Interviewer: The target is an HU family DNA-binding protein from Bacteroidales: MDNRTFIDKIAEKTGRSREEISDLTESLGVIVAEAIKDGDIVAIPSVGTFEPKLRAERITIHPSSGKKMLIPPKLTINFKPSSLLKQKIR

The starting binder is this nanobody, with both chains numbered sequentially: QVQLQESGGGLVQAGGSLRLSCAVSGISDYVHLMYWYRQAPGKQRELVAIILGSKYLRYADSAKGRFTISRDNTKNTVYLQMDNLKPEDTAVYYCNADIDGTHYWGQGTQVTVSS

This is the structural model for those sequences.
Amino acid sequence: MDNRTFIDKIAEKTGRSREEISDLTESLGVIVAEAIKDGDIVAIPSVGTFEPKLRAERITIHPSSGKKMLIPPKLTINFKPSSLLKQKIR
Amino acid sequence: QVQLQESGGGLVQAGGSLRLSCAVSGISDYVHLMYWYRQAPGKQRELVAIILGSKYLRYADSAKGRFTISRDNTKNTVYLQMDNLKPEDTAVYYCNADIDGTHYWGQGTQVTVSS
Repeated sequence: MDNRTFIDKIAEKTGRSREEISDLTESLGVIVAEAIKDGDIVAIPSVGTFEPKLRAERITIHPSSGKKMLIPPKLTINFKPSSLLKQKIR
Repeated sequence: QVQLQESGGGLVQAGGSLRLSCAVSGISDYVHLMYWYRQAPGKQRELVAIILGSKYLRYADSAKGRFTISRDNTKNTVYLQMDNLKPEDTAVYYCNADIDGTHYWGQGTQVTVSS
């Protein structure tokens, strides 16, 4: 399912315009990104929870020099589906 | 150019306290992700604490319950409050900022804990 079809389905189910639904889904992405950068979570009961996740730092061996290298943590986004969503697919 | 400056290190007796500061200059944007690391003589540099935004704080096991990371929300400055210091905490302490996936390091501040 591409983005156009997804927007069309929401517009049809809600009786709202495609433009209105597109603007709302863009705003969702902006709000989630802002929350993650603040170290916060976004919980959507019928969908799930977005949360920040920092991959642990690692020490690796540089293949050419043999010296230890520190690889710092990396910020990623983790998604946990809600119980409500899981029930709907059963 | 982005620059990080640590301060607040020094010599303290065991059981004492220090507060480290790290100021970021050369950037006007809010720096969301900042760290404290330390490196003792002959050892690997190790993570001490993480702050992401205003709500995400994490600590290494060696720091939990004794160290507190915090920040000034009005500027790109991070702090490390270190309480109940032990000789094992003796190290150069470095701050690090992750700006768009690039890590910037300060020059470090020496913390020495005498027994």

All structures and outcomes here are inferred from computed predictions, not measured. How does the mutant L33P/Y56H fare?

Designer: It is expected to be a much weaker binder. Originally, binder Leu33 and Tyr56 both rest against target Leu54, and Tyr56 also meets target Gly39. The mutant cannot be placed reliably. Proline may distort CDR1, and histidine offers less nonpolar surface, but their effects cannot be separated. The starting sequence remains the working design.

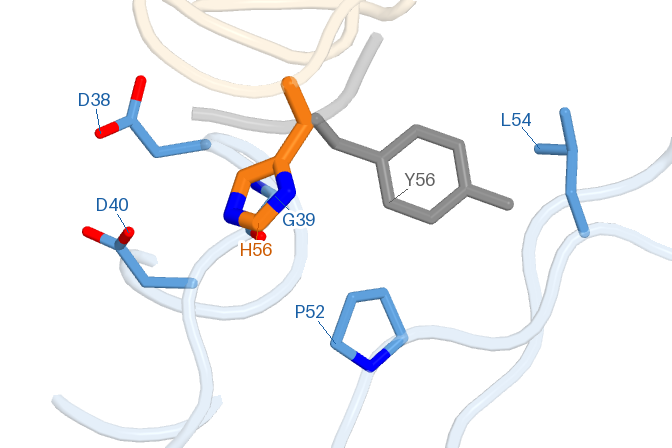
Y56H is shown near target Gly39, Pro52 and Leu54, with the old side chain gray, the new one orange and target residues blue. Dashes in these pictures mark polar contacts in a single prediction; a bond that most other predictions lack is treated as absent in the text.

Interviewer: What about H32R/S54K?

Designer: It underperforms in silico and is dropped. Binder Arg32 gains a salt bridge to target Asp38 but loses histidine's hydrogen bond to the target Lys37 backbone. Binder Lys54 only grazes Asp38, where serine was hydrogen bonded, and binder Lys55 loses its backbone bond there too. Added positive charge seems a poor substitute for those bonds.

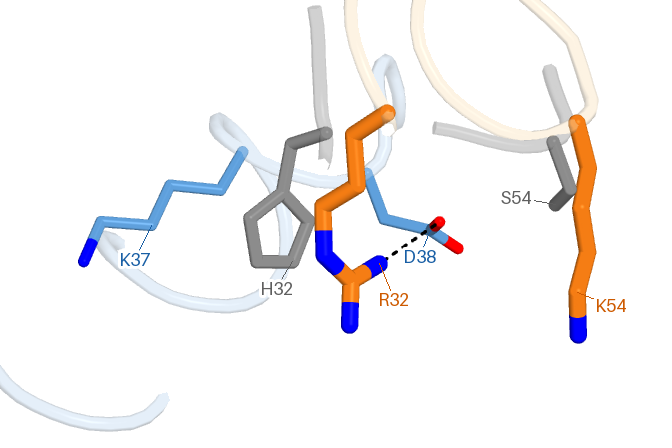
H32R/S54K is shown with target Lys37 and Asp38.

Interviewer: And G53S/K55R?

Designer: A much weaker binder is expected, so neither mutation stays. Binder Gly53 lies close to target residues 37 to 39, while binder Lys55 bonds to the target Asp38 backbone and pairs with target Asp40. Arginine keeps the charge, and serine might crowd the loop, but without a dependable pose that is a guess.

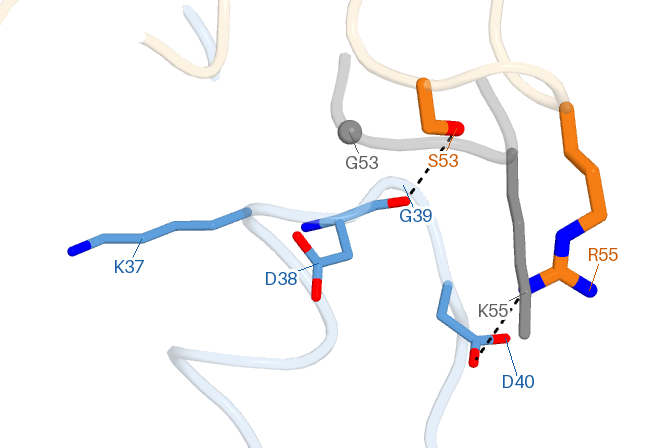
G53S/K55R is shown beside target Lys37, Asp38, Gly39 and Asp40.

Interviewer: What does L52E/S54Y do?

Designer: It underperforms badly in silico and is set aside. Binder Leu52 normally nestles among target Lys37, Gly39, Pro52 and Leu75, where burying a carboxylate would probably be costly. Tyrosine may also disrupt binder Ser54's hydrogen bonds to target Asp38. The mutant's position is too uncertain to confirm either idea.

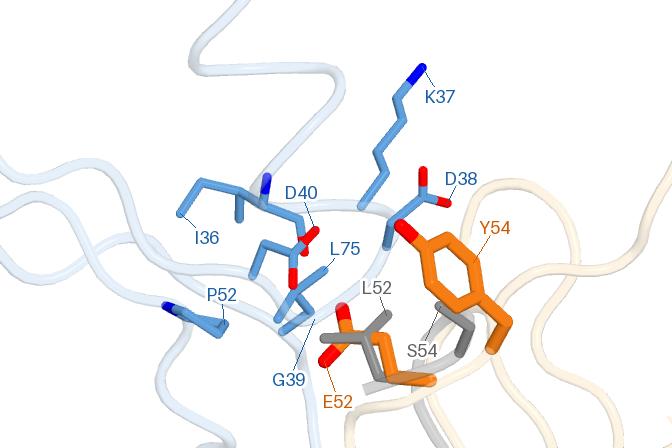
L52E/S54Y is shown with target Lys37, Asp38, Gly39, Pro52 and Leu75.

Interviewer: How about Y35I/S54N?

Designer: This mutant outperforms in silico and becomes the working design. Binder Asn54 preserves serine's hydrogen bonding with target Asp38. Binder Ile35 gives up tyrosine's bond to the target Pro73 backbone but still touches that proline, as binder Leu47 now does. These contacts don't clearly explain the gain.

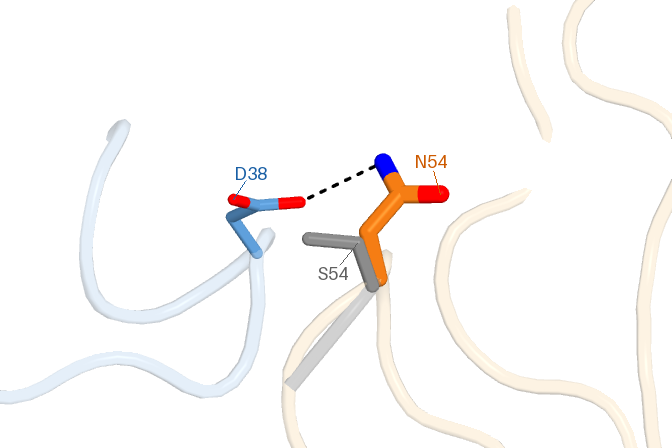
S54N is shown with target Asp38.

Interviewer: What happens with H32S/H103N?

Designer: It is expected to be a stronger binder, and both mutations carry forward. Binder Ser32 stays against target Lys37, and binder Asn103 against target Pro72, although the histidines' hydrogen bonds to the target backbone disappear. Binder Leu33 picks up target Lys74, while binder Leu52 leaves Lys37. Smaller polar residues may fit more easily, but the cause is unclear.

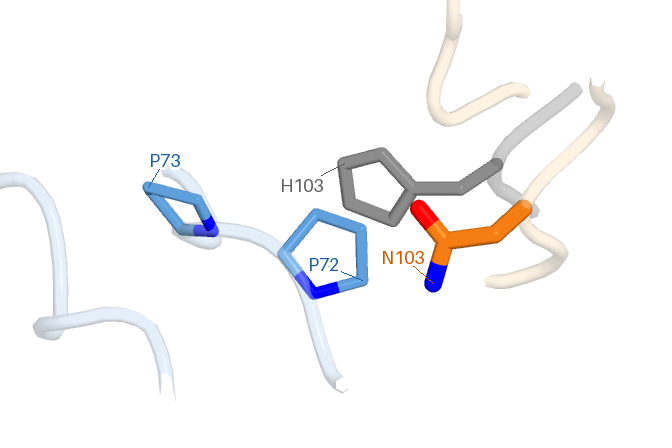
H103N is shown beside target Pro72 and Pro73.

Interviewer: And I50V/Y56V?

Designer: That underperforms heavily in silico, so the working design stands. Binder Val50 scarcely reaches target Leu54, which isoleucine contacted, and binder Val56 loses tyrosine's hold on target Gly39 and Leu54. Neighbors pick up those contacts, but binder Asn54 loses its hydrogen bonds to target Asp38. The shorter side chains appear to let CDR2 shift.

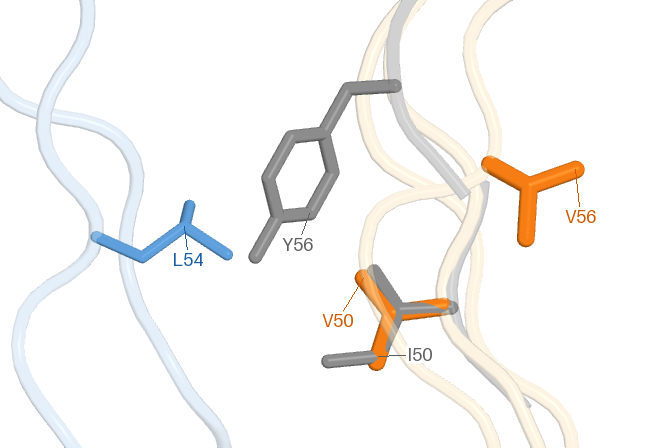
I50V/Y56V is shown near target Leu54, with the old binder laid onto the new pose.

Interviewer: What comes of I50L/G53R?

Designer: It is expected to be a far weaker binder and is discarded. Binder Leu50 retains target Leu54 and adds target Pro73, and binder Arg53 forms a salt bridge with target Asp38. However, glycine's backbone hydrogen bond to target Lys37 goes, along with a bond from binder Asn54 to Asp38. Close backbone fit may matter more than the new ion pair.

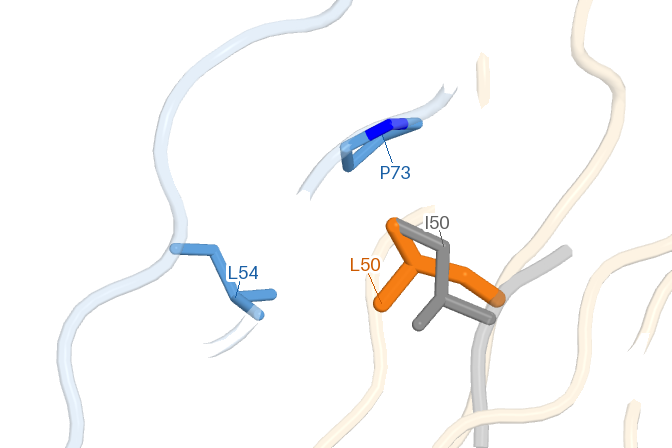
I50L is shown with target Leu54 and Pro73.

Interviewer: How does L52F/D98N compare?

Designer: In silico it underperforms by a wide margin, and it is not kept. Binder Phe52 touches the same target residues as leucine, Gly39, Pro52 and Leu75, yet binder Gly53 and Asn54 lose backbone hydrogen bonds, perhaps displaced by the ring. In CDR3, neutral Asn98 cannot keep aspartate's salt bridge to target Lys74. Either change could be responsible.

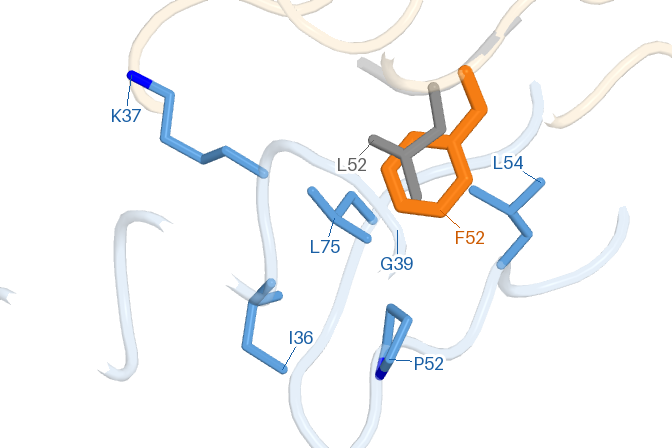
L52F is shown among target Lys37, Gly39, Pro52 and Leu75.

Interviewer: And the pairing S32R/L52F?

Designer: Again a much weaker binder is expected, leaving the working design unchanged. Binder Arg32 touches target Lys37 as serine did, but brings like charges together. Binder Phe52 trades target Pro52 for Lys37, and binder Leu33 and Arg45 lose contacts. Repulsion and excess bulk are both plausible, since phenylalanine has not appeared alone.

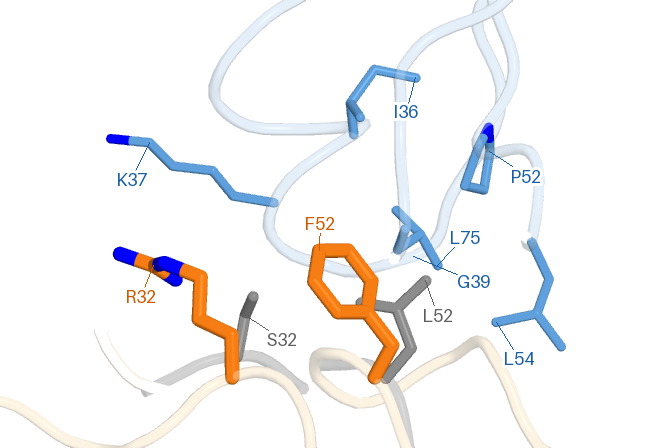
S32R/L52F is shown with target Lys37, Gly39, Pro52 and Leu75.

Interviewer: What about I35Y/Y56L?

Designer: It outperforms the working design in silico and replaces it. The restored binder Tyr35 lies against target Pro72 and Pro73, regaining its hydrogen bond to the Pro73 backbone. Binder Leu56 keeps target Gly39 and exchanges target Leu54 for Pro52. Aromatic rings generally sit well on prolines, and leucine suits a nonpolar patch, so both mutations may contribute.

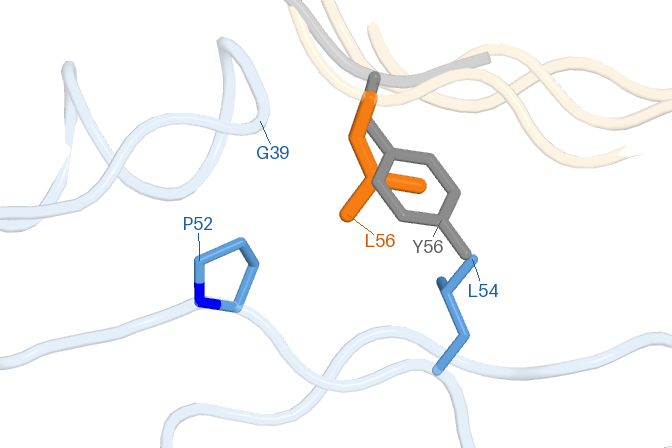
Y56L is shown near target Gly39, Pro52 and Leu54.

Interviewer: How does L33M/K55G do?

Designer: This one is expected to be a far weaker binder and is left behind. Binder Met33 extends beyond target Leu54 to reach Lys74 and Leu75. But binder Gly55 has no lasting contact, whereas lysine lay along target residues 38 to 40, bonding to the Asp38 backbone and pairing with Asp40. That loss probably outweighs methionine's reach.

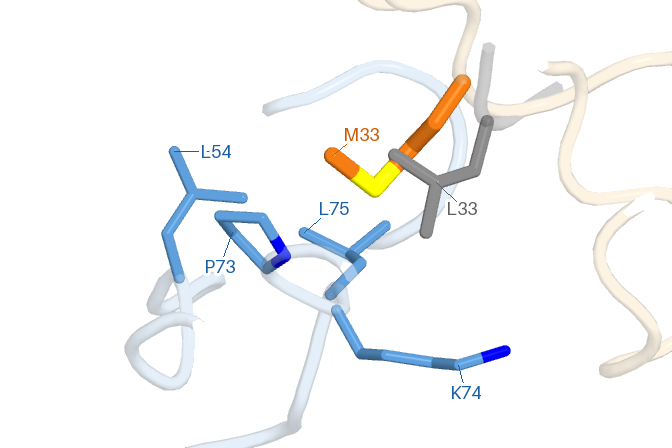
L33M is shown with target Leu54, Pro73, Lys74 and Leu75.

Interviewer: And Y35F/G53M?

Designer: It underperforms sharply in silico, so neither is adopted. Binder Phe35 still covers target Pro72 and Pro73 but lacks the hydroxyl that bonded to the backbone. Binder Met53 leans on target Asp38 and forfeits glycine's backbone bond to target Lys37. Nonpolar contact apparently fails to make up for the lost hydrogen bonds.

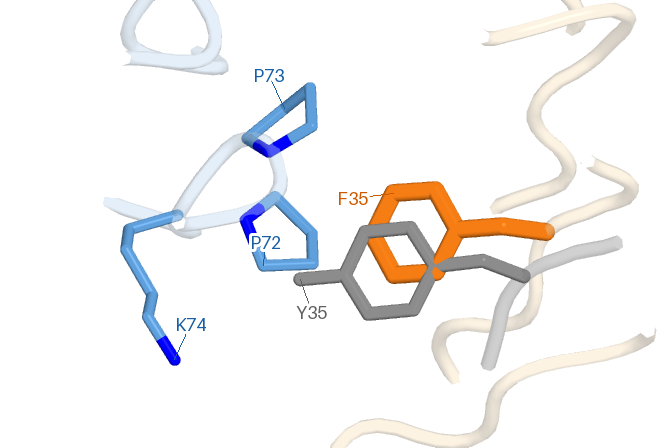
Y35F is shown beside target Pro72, Pro73 and Lys74.

Interviewer: What is the result for S32A/L56I?

Designer: A much weaker binder is expected, and the working design stays. Binder Ala32 keeps serine's contact with target Lys37. Binder Ile56, however, loses target Gly39 and Pro52, and binder Asn54 loses backbone bonds to target Asp38. This resembles the mutant containing Val56, suggesting that branching next to the backbone fits poorly here.

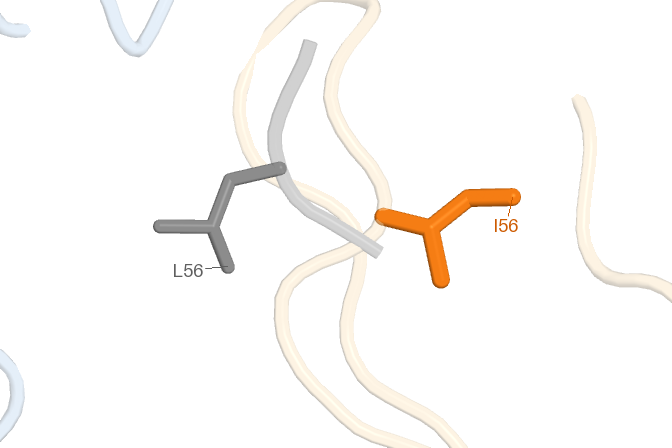
L56I is shown with the old binder laid onto the new pose and no target residue close enough to draw.

Interviewer: How about G53Y/N103E?

Designer: It underperforms severely in silico and goes no further. No trustworthy complex emerges. Beforehand, binder Gly53 bonds to the target Lys37 backbone, and binder Asn103 touches target Pro72 and bonds to target Lys74. Glutamate could in principle pair with that lysine, so I suspect the bulky tyrosine, though neither mutation is isolated.

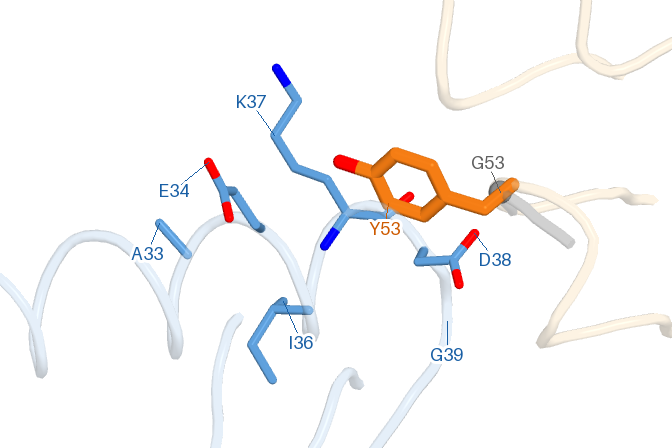
G53Y is shown near target Ile36, Lys37, Asp38 and Gly39, with the mutant laid onto the earlier design's pose.

Interviewer: What does L52H/G101I give?

Designer: It is expected to be a much weaker binder and is passed over. Binder Ile101 keeps glycine's backbone bond to target Lys74. Binder His52 gains a hydrogen bond to the target Ile36 backbone but loses leucine's contacts with target Gly39 and Pro52, while binder Gly53 loses its backbone bond. A polar ring may fill this site poorly.

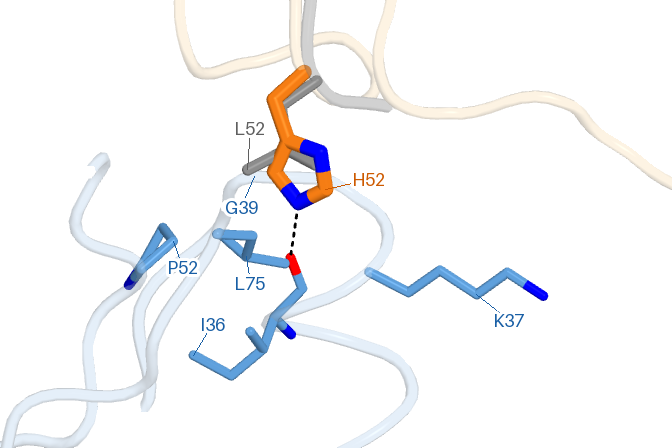
L52H is shown among target Ile36, Lys37, Gly39, Pro52 and Leu75.

Interviewer: And N96Y/G101Y?

Designer: That mutant underperforms greatly in silico and is dropped. Binder Tyr96 rests on target Pro72, which asparagine only brushed, and bonds to target Lys74. Meanwhile, binder Tyr101 loses glycine's backbone bond to Lys74, and binder Asn103 comes away from Pro72. The large rings may rearrange CDR3.

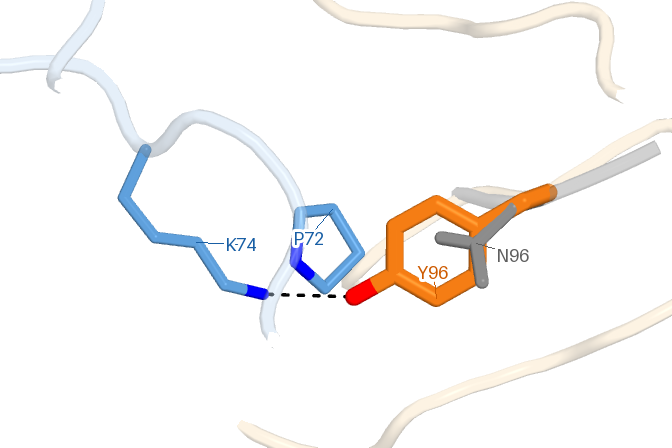
N96Y is shown with target Pro72 and Lys74.

Interviewer: What about Y35E/L52H?

Designer: A far weaker binder is expected, so the working design holds. The mutations remove binder Tyr35's ring from target Pro72 and Pro73, and binder Leu52 from its site by target Pro52 and Leu75. Polar replacements probably suit these surfaces poorly, although the mutant has no reliable pose to inspect.

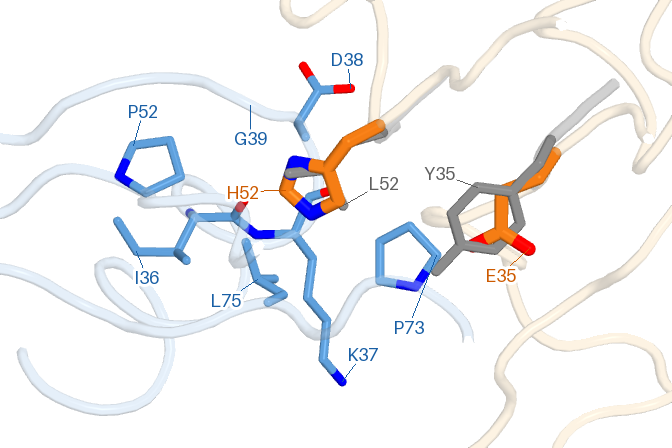
Y35E/L52H is shown with target Lys37, Gly39, Pro52, Pro73 and Leu75.

Interviewer: Which design comes out best overall?

Designer: The one carrying H32S/S54N/Y56L/H103N, with binder Tyr35 restored. It is expected to be a much stronger binder than the start, and its interface is predicted with confidence. Its sequence is: QVQLQESGGGLVQAGGSLRLSCAVSGISDYVSLMYWYRQAPGKQRELVAIILGNKLLRYADSAKGRFTISRDNTKNTVYLQMDNLKPEDTAVYYCNADIDGTNYWGQGTQVTVSS

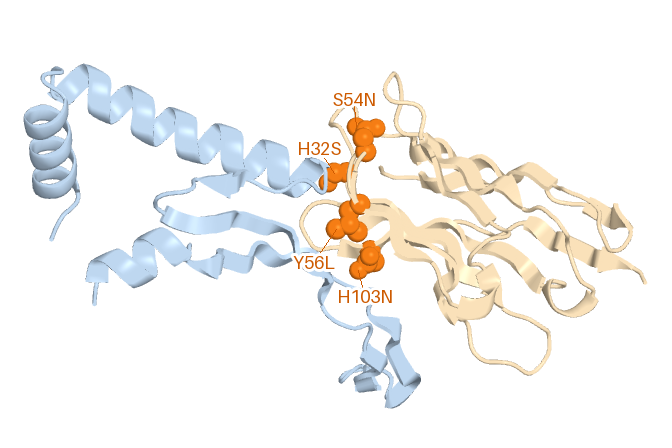
The final complex is shown with the target pale blue, the binder pale orange and the side chains that differ from the start as orange spheres.

Interviewer: So what does this target want from a binder?

Designer: The predictions favor a CDR2 that follows target residues 37 to 40 closely, backbone to backbone. On the binder, that means leucine at 52 for the nonpolar site, glycine at 53, a small hydrogen-bonding residue such as asparagine or serine at 54 for target Asp38, lysine at 55 for target Asp40, and leucine at 56.

They also favor nonpolar cover for target Leu54, from binder Leu33 and Ile50, and for target Leu70, Pro72 and Pro73, from binder Tyr35 and framework residues including Tyr37, Leu47 and Trp105. Binder Asp98, Asn103 and the Gly101 backbone supply polar partners for target Lys74, while a small, neutral binder Ser32 sits beside target Lys37.

They disfavor, on the binder, any side chain tried at 53, rings or charge at 52, valine or isoleucine at 56, and arginine at 32. Because the mutations come in pairs, these preferences are inferences. The recurring pattern is that a new salt bridge or extra contact does not rescue a mutant that loses CDR2's backbone hydrogen bonds.